# Designing a minibinder against Moraxella beta-lactamase HcpC

The target was Beta-lactamase hcpC from Moraxella, possibly a single domain of it.

Target sequence: MSLFSLFKSKNDSISDQIKKQRDDERTSQERDDLAKAKAIHEKACVHYEAKEYDEAAELLLEAAGLGLADAQRSLAVMHCQGLGVRQDYHKGQELFVKAAEQGDAKACHNLGVMYYHGFGVAQNAETALSWYEKAAAHDHAEATYNVGVMLERGEGAPKDMKKAFEHFKKAAELEYPEAIYSLAVCHFDGLGTDKNTKEALACLKRACDLGHAAACEALADYRA

Starting binder sequence: SSEEEAERRIMSLFLRFAREFELILKEALPKLAGDDEGAWAEVRRKRERLRSEFEAGAKEILEDYRRTGEGDPEEKLRRLAEEYSKKI

The two are predicted to dock like this:
């Protein structure tokens, strides 16, 4: 009666144990590769800061090949700028996509920049907005601000000042000074929100404290 | 007071135009990094247009204040508008 079940269960158990051991080994290898890639990427950053671009690009190629998203993005920037490699926006775009597929918010932002200006791709505001929104979903402050500006202007989507104001608020929560400055403008003029002079002045003080020059200059001359 | 309101209006106008130029510069930055003289010339033209529009808007604010008949602070308001115009 139960002898057949016991025999099948024994064979299945052995197969499962072998599969589990192989999976554990792959996971361990992946951790080792990423640790190695991070060390290589740190060396590449030192060479980059020293303007030793050939050395940086060689190290970045190795670290990117090990699958490190930071290295794929860094190498993409070097291809876009022709630093240590021949300038090539198409290679840069391919590497940004690889990093973005791993959730790299800066790569998403840089793809947004490429489509907004048409670098190595046909200029496309809808596609640029889509990439900025992906970066914003990962708390990328500048991309969140850029979504706000594009909504304010009706670029890639219909104009919507209320949604633009909400994006400026999100970017301001990430301490992006241009967004805090833009909130001040919105509060002074009632753009996407009610007019509120007290809140506008508070925003200017925050933006100035974070180094926004026009905010500081406005406050200085206003009180003079 | 109507003077305080005029001061806030001039400040608000400056903030708007300074922000608009910041955005123009940000959008032009890729071409400016390439030393494109045509891109520099266009940025300069847009800046001068923004400054002229600010000055016209500030003049209108000063005229509105003058119509209140509240007196002499117009010099202070004019100096504020002049300082902001220089900073655009």
């Amino acid at each position: 009666m139960s002898l057949f079940s016991l025999f099948k269960s024994k064979n299945d158990s052995i197969s499962d144990q072998i599969k589990k051991q192989r999976d554990d080994e792959r996971t361990s290898q992946e951790r080792d590769d990423l640790a190695k890639a991070k060390a290589i990427h740190e060396k590449a950053c030192v060479h980059y800061e020293a303007k030793e671009y050939d050395e940086a690009a060689e190290l970045l190629l190795e670290a990117a090949g090990l699958g490190l998203a930071d290295a794929q993005r860094s190498l993409a920037v070097m291809h876009c700028q022709g630093l240590g490699v021949r300038q090539d926006y198409h290679k840069g775009q391919e590497l940004f996509v690889k990093a973005a597929e791993q959730g790299d918010a800066k790569a998403c932002h840089n793809l947004g920049v490429m489509y907004y200006h048409g670098f190595g791709v046909a200029q496309n505001a809808e596609t640029a907005l889509s990439w900025y929104e992906k970066a914003a979903a990962h708390d990328h402050a500048e991309a969140t601000y850029n979504v706000g500006v594009m909504l304010e202007r009706g670029e890639g989507a219909p104009k919507d000042m209320k949604k633009a104001f909400e994006h400026f608020k999100k970017a301001a929560e990430l301490e992006y000074p241009e967004a805090i400055y833009s909130l001040a403008v919105c509060h002074f003029d009632g753009l996407g929100t009610d007019k509120n002079t007290k809140e506008a002045l508070a925003c200017l003080k925050r933006a100035c404290d974070l180094g926004h020059a026009a905010a500081c200059e406005a406050l200085a001359d206003y009180r003079a | 007071s109507s003077e305080e309101e005029a001061e806030r209006r001039i400040m608000s106008l400056f903030l708007r135009f300074a922000r608009e130029f910041e955005l123009i510069l940000k959008e032009a930055l890729p071409k400016l990094a390439g030393d494109d003289e045509g891109a520099w010339a266009e940025v300069r033209r847009k800046r001068e247009r923004l400054r002229s529009e600010f000055e016209a808007g500030a003049k209108e604010i000063l005229e509105d204040y003058r119509r209140t008949g509240e007196g002499d602070p117009e010099e202070k308001l004019r100096r504020l508008a002049e300082e902001y115009s220089k900073k655009i």

Every structure and binding outcome described here was predicted by computer, not measured.

## Round 1: L to M at position 23

In the binder's first helix, L23 rested against the target's Y145, V149 and R153. Modelling the change to methionine suggested much poorer binding than the starting design, which remained the reference. M23 kept only V149. A flexible, unbranched side chain may have suited this patch less well than a branched one.

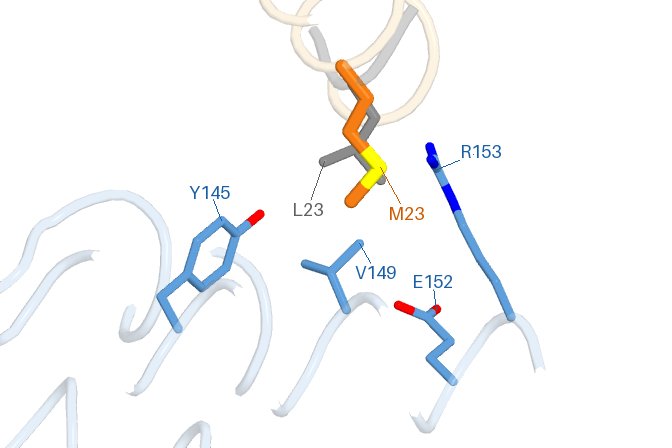
L to M at binder position 23, with the old side chain gray, the new one orange and target Y145, V149, E152 and R153 blue. Dashes in these pictures mark polar contacts in a single prediction; only those that persist from model to model count as bonds in the text.

## Round 2: F to L at position 14

The binder's F14, also in helix 1, lay against target A218. Versus the reference, the leucine variant was predicted to bind worse. L14 lost A218 and only grazed target Y181, probably because it lacked the ring's reach and broad surface.

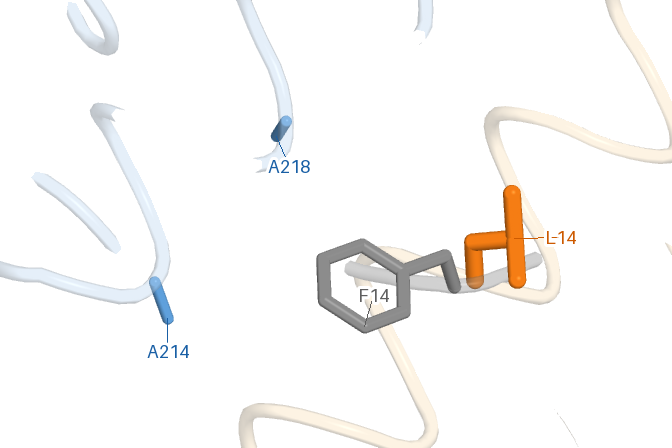
F to L at position 14, beside target A214 and A218.

## Round 3: L to V at position 23, Y to P at 84, K to F at 87

Alongside L23, this round changed two residues in binder helix 3. Y84 had covered target A218 and D221 and hydrogen-bonded to the A218 backbone, while K87 had touched E217 and formed a salt bridge with D221.

Predicted binding deteriorated sharply, and the binder had no reliable placement. Proline tends to disrupt helices and phenylalanine cannot form a salt bridge, but no single change could be blamed.

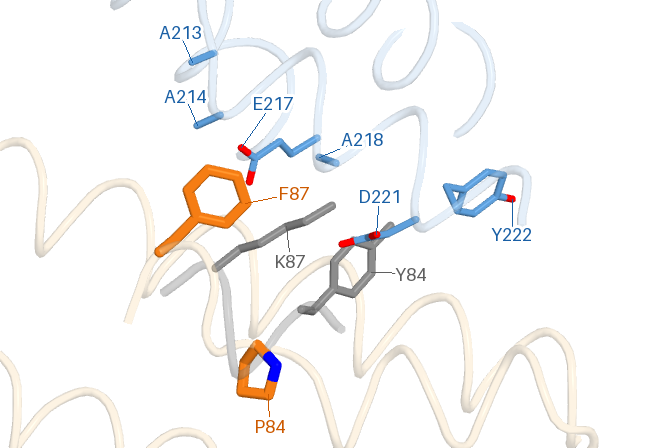
K to F at position 87 and Y to P at 84, near target A213, A214, E217, A218, D221 and Y222.

## Round 4: M to S at position 11

M11, in binder helix 1, sat among the target's F188, L201, L204, A218, L219 and Y222. The calculation for serine pointed to far poorer binding, with no trustworthy arrangement of the complex. A small polar side chain would likely leave this hydrophobic pocket unfilled.

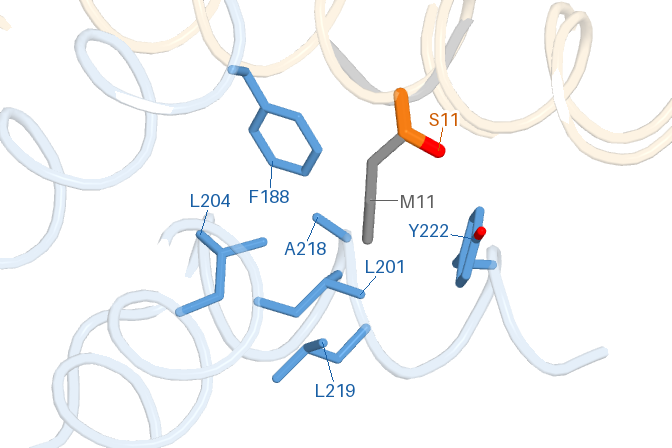
M to S at position 11, overlaid on the earlier pose, with target F188, L201, L204, A218, L219 and Y222.

## Round 5: K to Y at position 87

The binder's K87 lay along target E217 and paired with D221. With tyrosine there, the design was expected to bind about as well as the reference, which was retained. Y87 spread over target A213, A214 and E217 and hydrogen-bonded to the A214 backbone, perhaps offsetting the lost salt bridge.

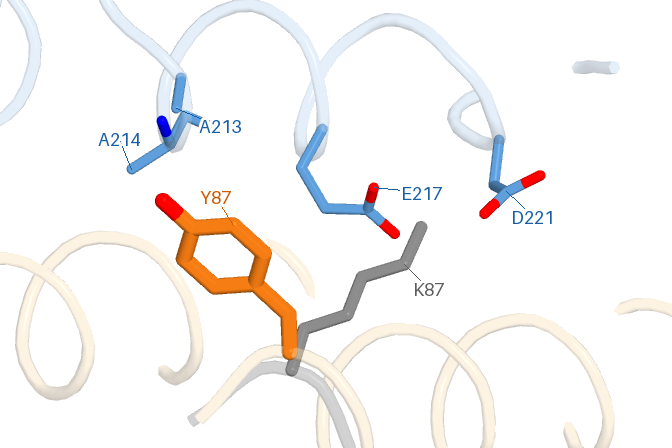
K to Y at position 87, with target A213, A214, E217 and D221.

## Round 6: R to F at position 19, K to S at 26, E to P at 27

These binder residues ran along helix 1. R19 lay against target Y181, S182 and V185, with a salt bridge to E152 and a hydrogen bond to S182. K26 bonded to target E142 and N146, and E27 to Y116 and R153.

Relative to the reference, computed binding fell steeply. The binder shifted, F19 touched target Y145, Y181 and S182, and neither S26 nor P27 held a lasting contact. Lost charge pairs and a proline in the helix were both plausible causes.

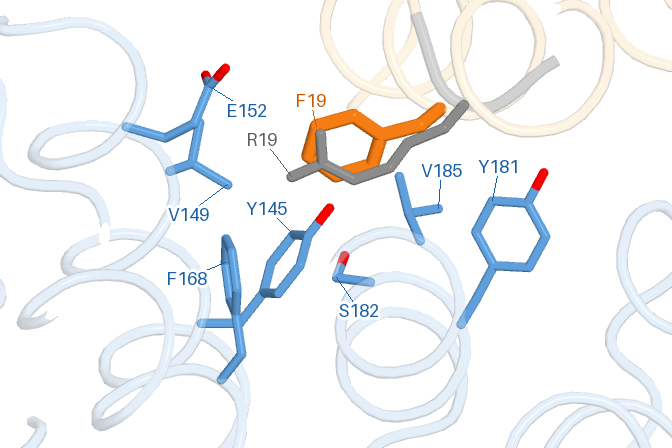
R to F at position 19, among target Y145, V149, E152, Y181, S182 and V185.

## Round 7: F to Y at position 14, R to A at 19, Y to W at 84

The binder's F14 and Y84 both touched target A218, while R19 reached E152 and the surface around S182. Modelling the three changes suggested much weaker binding, and no dependable pose emerged. Alanine could not reproduce arginine's polar bonds, though the larger aromatics may also have contributed.

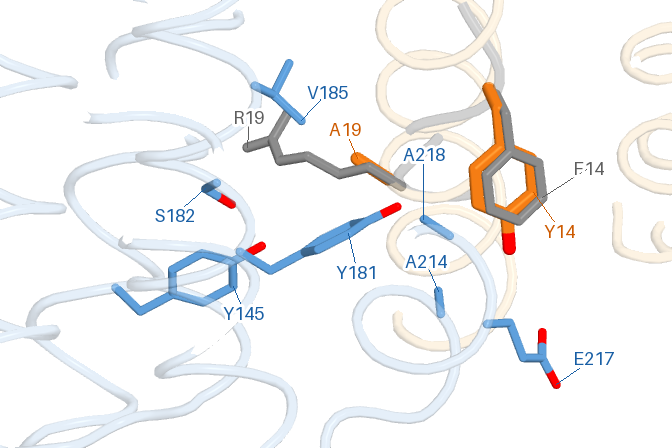
R to A at position 19 and F to Y at 14, overlaid on the earlier pose, with target Y145, Y181, S182, V185, A214, E217 and A218.

## Round 8: R to K at position 8

Early in helix 1, the binder's R8 leaned on T197 in the target. Against the reference, lysine was predicted to bind about equally well and was not adopted. K8 kept T197 and added target Y222, consistent with one long, positive side chain standing in for another.

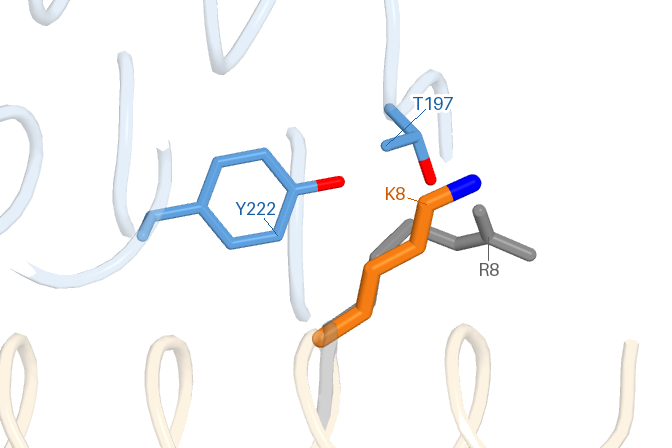
R to K at position 8, next to target T197 and Y222.

## Round 9: E to F at position 7

The binder's E7, in helix 1, only brushed Y222 in a target loop. With phenylalanine, predicted binding declined. F7 did settle against Y222, but binder R8 lost target T197, and M11 lost L201 and L204. The ring may have unsettled its neighbours, although similar losses accompanied the neutral result in round 5.

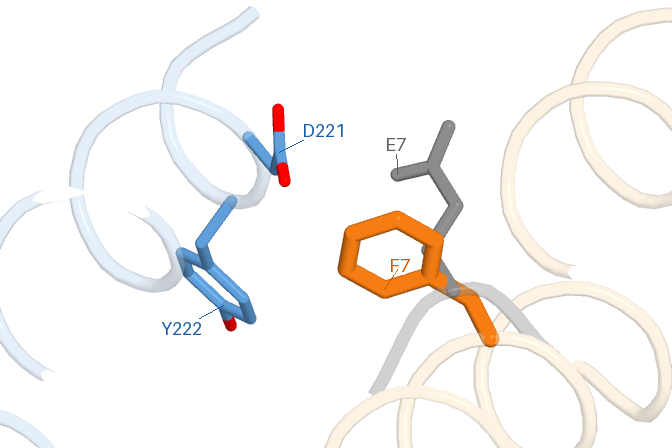
E to F at position 7, by target D221 and Y222.

## Round 10: E to W at position 7, R to K at 19, Y to W at 84

In the reference, binder E7 skimmed target Y222, R19 bridged to E152 while lying on Y181, S182 and V185, and Y84 bonded to the A218 backbone. The model of this combination indicated far poorer binding.

W7 made only glancing contact, and W84 traded target A218 for a hydrogen bond to D221. K19 kept the salt bridge and hydrogen bond but packed only against Y181. Preserving that charge was apparently not enough to carry this combination.

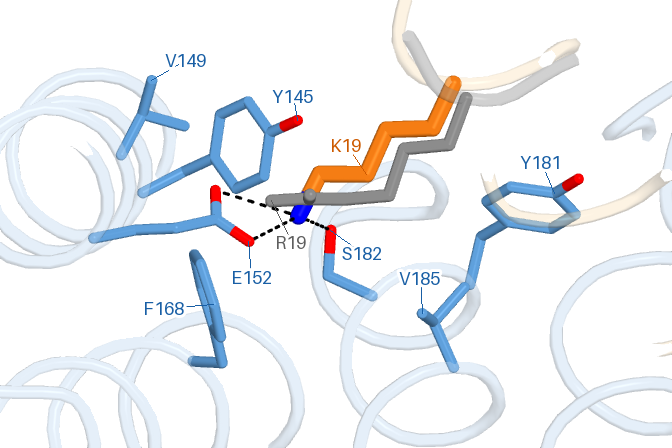
R to K at position 19, among target Y145, V149, E152, Y181, S182 and V185.

## Round 11: E to R at position 4, E to R at 22, Y to G at 84

In binder helix 1, E4 had no lasting target contact, and E22 hydrogen-bonded to H212 while sitting near the like-charged E178. In helix 3, Y84 covered target A218 and D221. Versus the reference, the variant was expected to bind worse.

R22 formed a salt bridge with target E178 and touched Y181, R4 grazed Y222, and G84 made no stable contact. Losing the tyrosine to flexible glycine may have outweighed the new charge pair, but the effects were not separated.

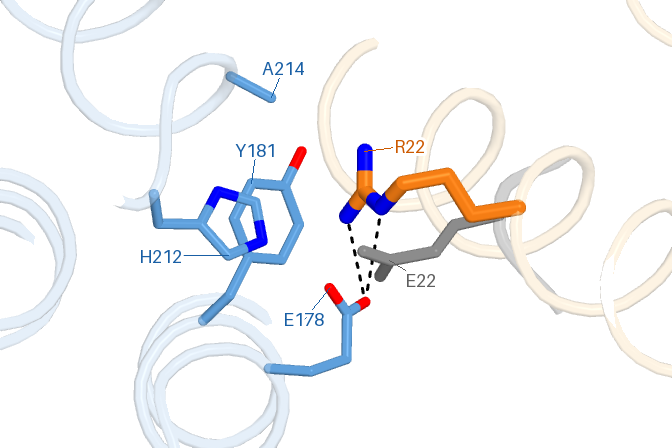
E to R at position 22, with target E178, Y181, H212 and A214.

## Round 12: L to I at position 23

The binder's L23 contacted target Y145, V149 and R153. With isoleucine, predicted binding stayed roughly level, and the reference stood. I23 kept only V149, just as methionine had, so those contacts could not explain their different outcomes. Branching may have mattered, or new contacts from binder L32 to target C80 and V113 may have compensated.

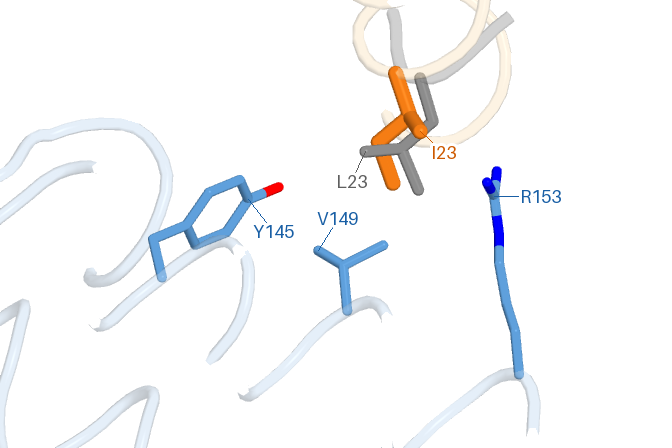
L to I at position 23, beside target Y145, V149 and R153.

## Round 13: L to F at position 15

In binder helix 1, L15 nestled against target Y181, F188 and L204, and its backbone hydrogen-bonded to Y181. Computing the phenylalanine variant suggested much poorer binding. F15 kept the backbone bond and F188 and reached A218, but no longer packed against Y181 or L204. The rigid ring was probably too bulky for a space that suited leucine.

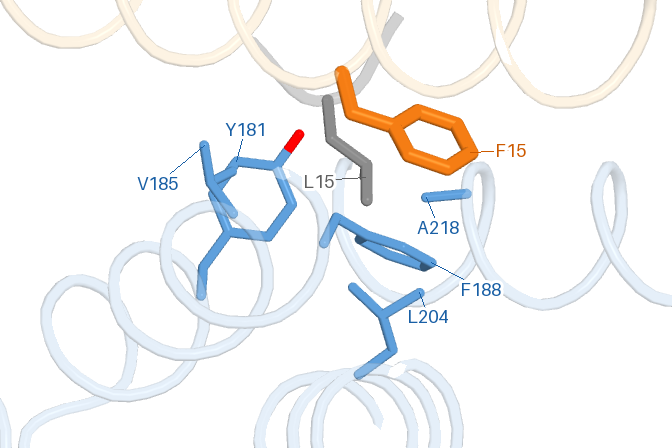
L to F at position 15, among target Y181, V185, F188, L204 and A218.

## Round 14: R to L at position 8

The binder's R8 rested on target T197. Compared with the reference, the leucine variant was predicted to bind better, and it became the new reference.

L8 touched both T197 and Y222. Elsewhere, binder F14 gained target A214, and L32 gained C80 and F96. Leucine's hydrophobic surface may have helped, but lysine had reached the same two partners without benefit, so the local contacts were only a partial explanation.

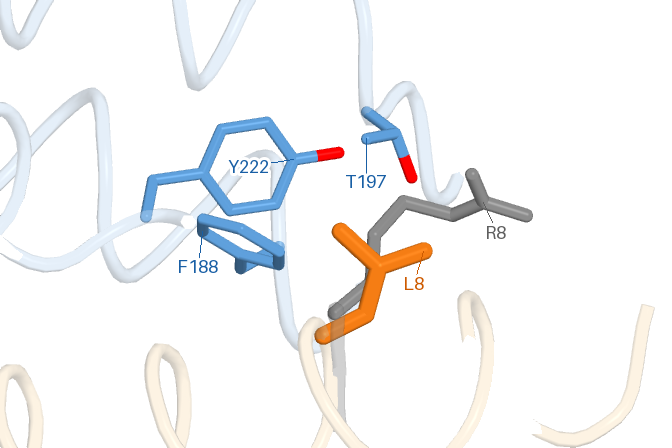
R to L at position 8, with target F188, T197 and Y222.

## Round 15: E to Y at position 7

In the new reference, binder E7 lay against target Y222 and R223. With tyrosine, modelled binding deteriorated. Y7 kept only Y222, and binder M11 lost L201 and L204. As with phenylalanine, an aromatic ring seemed less suitable here than glutamate, whose charge could complement R223.

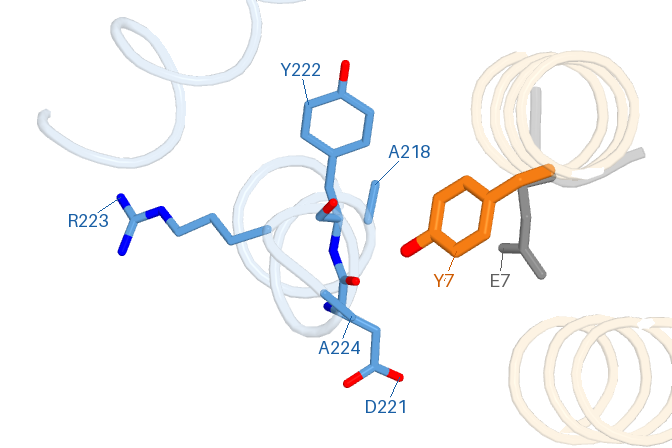
E to Y at position 7, near target A218, D221, Y222, R223 and A224.

## Round 16: L to R at position 8, K to I at 31, G to D at 34

Binder L8 touched target T197 and Y222. In the loop after helix 1, K31 brushed target V113 and F119, and G34 had no consistent partner. Modelling these changes suggested better binding, and all three were carried into a new reference.

The restored R8 lay on target F188 and hydrogen-bonded to its backbone and to T197, despite the nearby positive K195. I31 only skimmed H109 and V113, while D34 formed a salt bridge with R73 and touched V77. That charge pair plausibly anchored the loop, though neither loop change was tested alone.

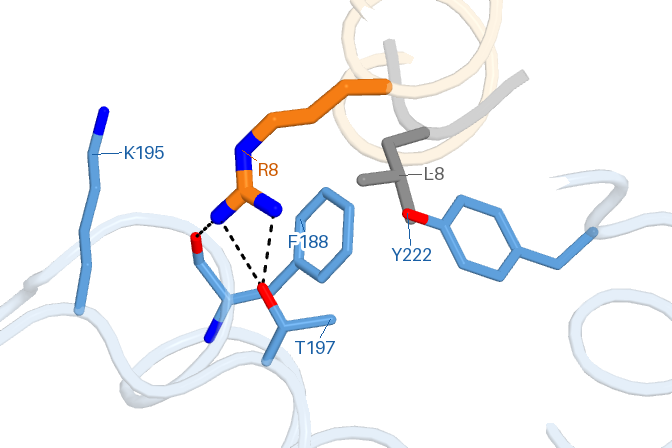
L to R at position 8, with target F188, K195, T197 and Y222.

## Round 17: E to K at position 4

The binder's E4 had no persistent partner on the target. Versus the reference, lysine was predicted to bind about equally well and was not kept. K4 also stayed clear of the target, which probably explained why reversing the charge mattered little.

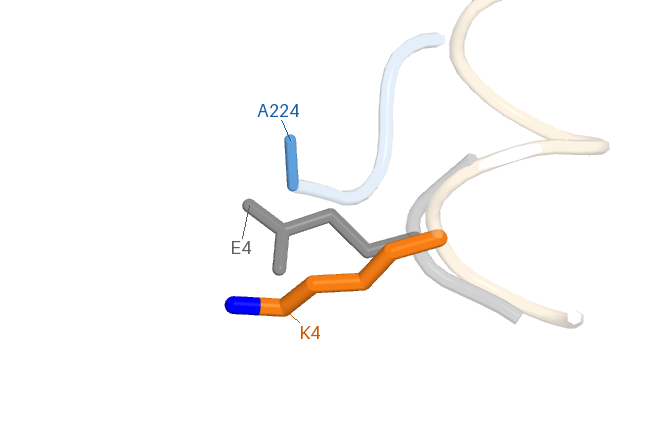
E to K at position 4, with target A224.

## What this target wants from a binder

The best design came from round 16 and was predicted to bind far better than the start. With position 8 back to arginine, it differed only by K to I at position 31 and G to D at 34.

Final binder sequence: SSEEEAERRIMSLFLRFAREFELILKEALPILADDDEGAWAEVRRKRERLRSEFEAGAKEILEDYRRTGEGDPEEKLRRLAEEYSKKI

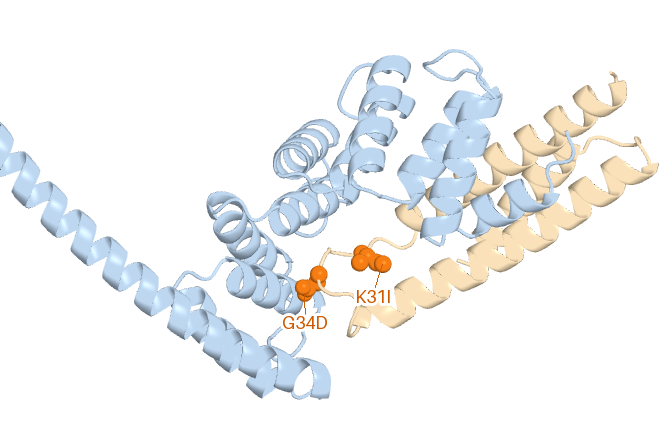
The final complex, with the target pale blue, the binder pale orange and the side chains changed from the start as orange spheres.

The predictions favored a closely fitted hydrophobic face on binder helix 1: methionine at 11 against target F188, A218 and Y222, phenylalanine at 14 over A218, leucine at 15 against Y181, F188 and L204, and leucine or isoleucine at 23 on V149. Position 8 accommodated arginine, lysine or leucine.

Around that face, the favored design paired opposite charges: binder R19 with target E152, K26 with E142 and E27 with R153. Variants altering these fared poorly, though always with several changes at once. The binder's loop added L32 against target C80, F96 and V113, plus D34 and D35 opposite R73 and K106. In the final model, binder helix 2 also paired K59, E63 and R66 with target E217, R223 and D221.

The predictions argued against serine at 11, leucine at 14, phenylalanine at 15, methionine at 23 and aromatic rings at 7. Combinations placing proline or glycine in a helix also fared poorly, as did every combination that replaced Y84.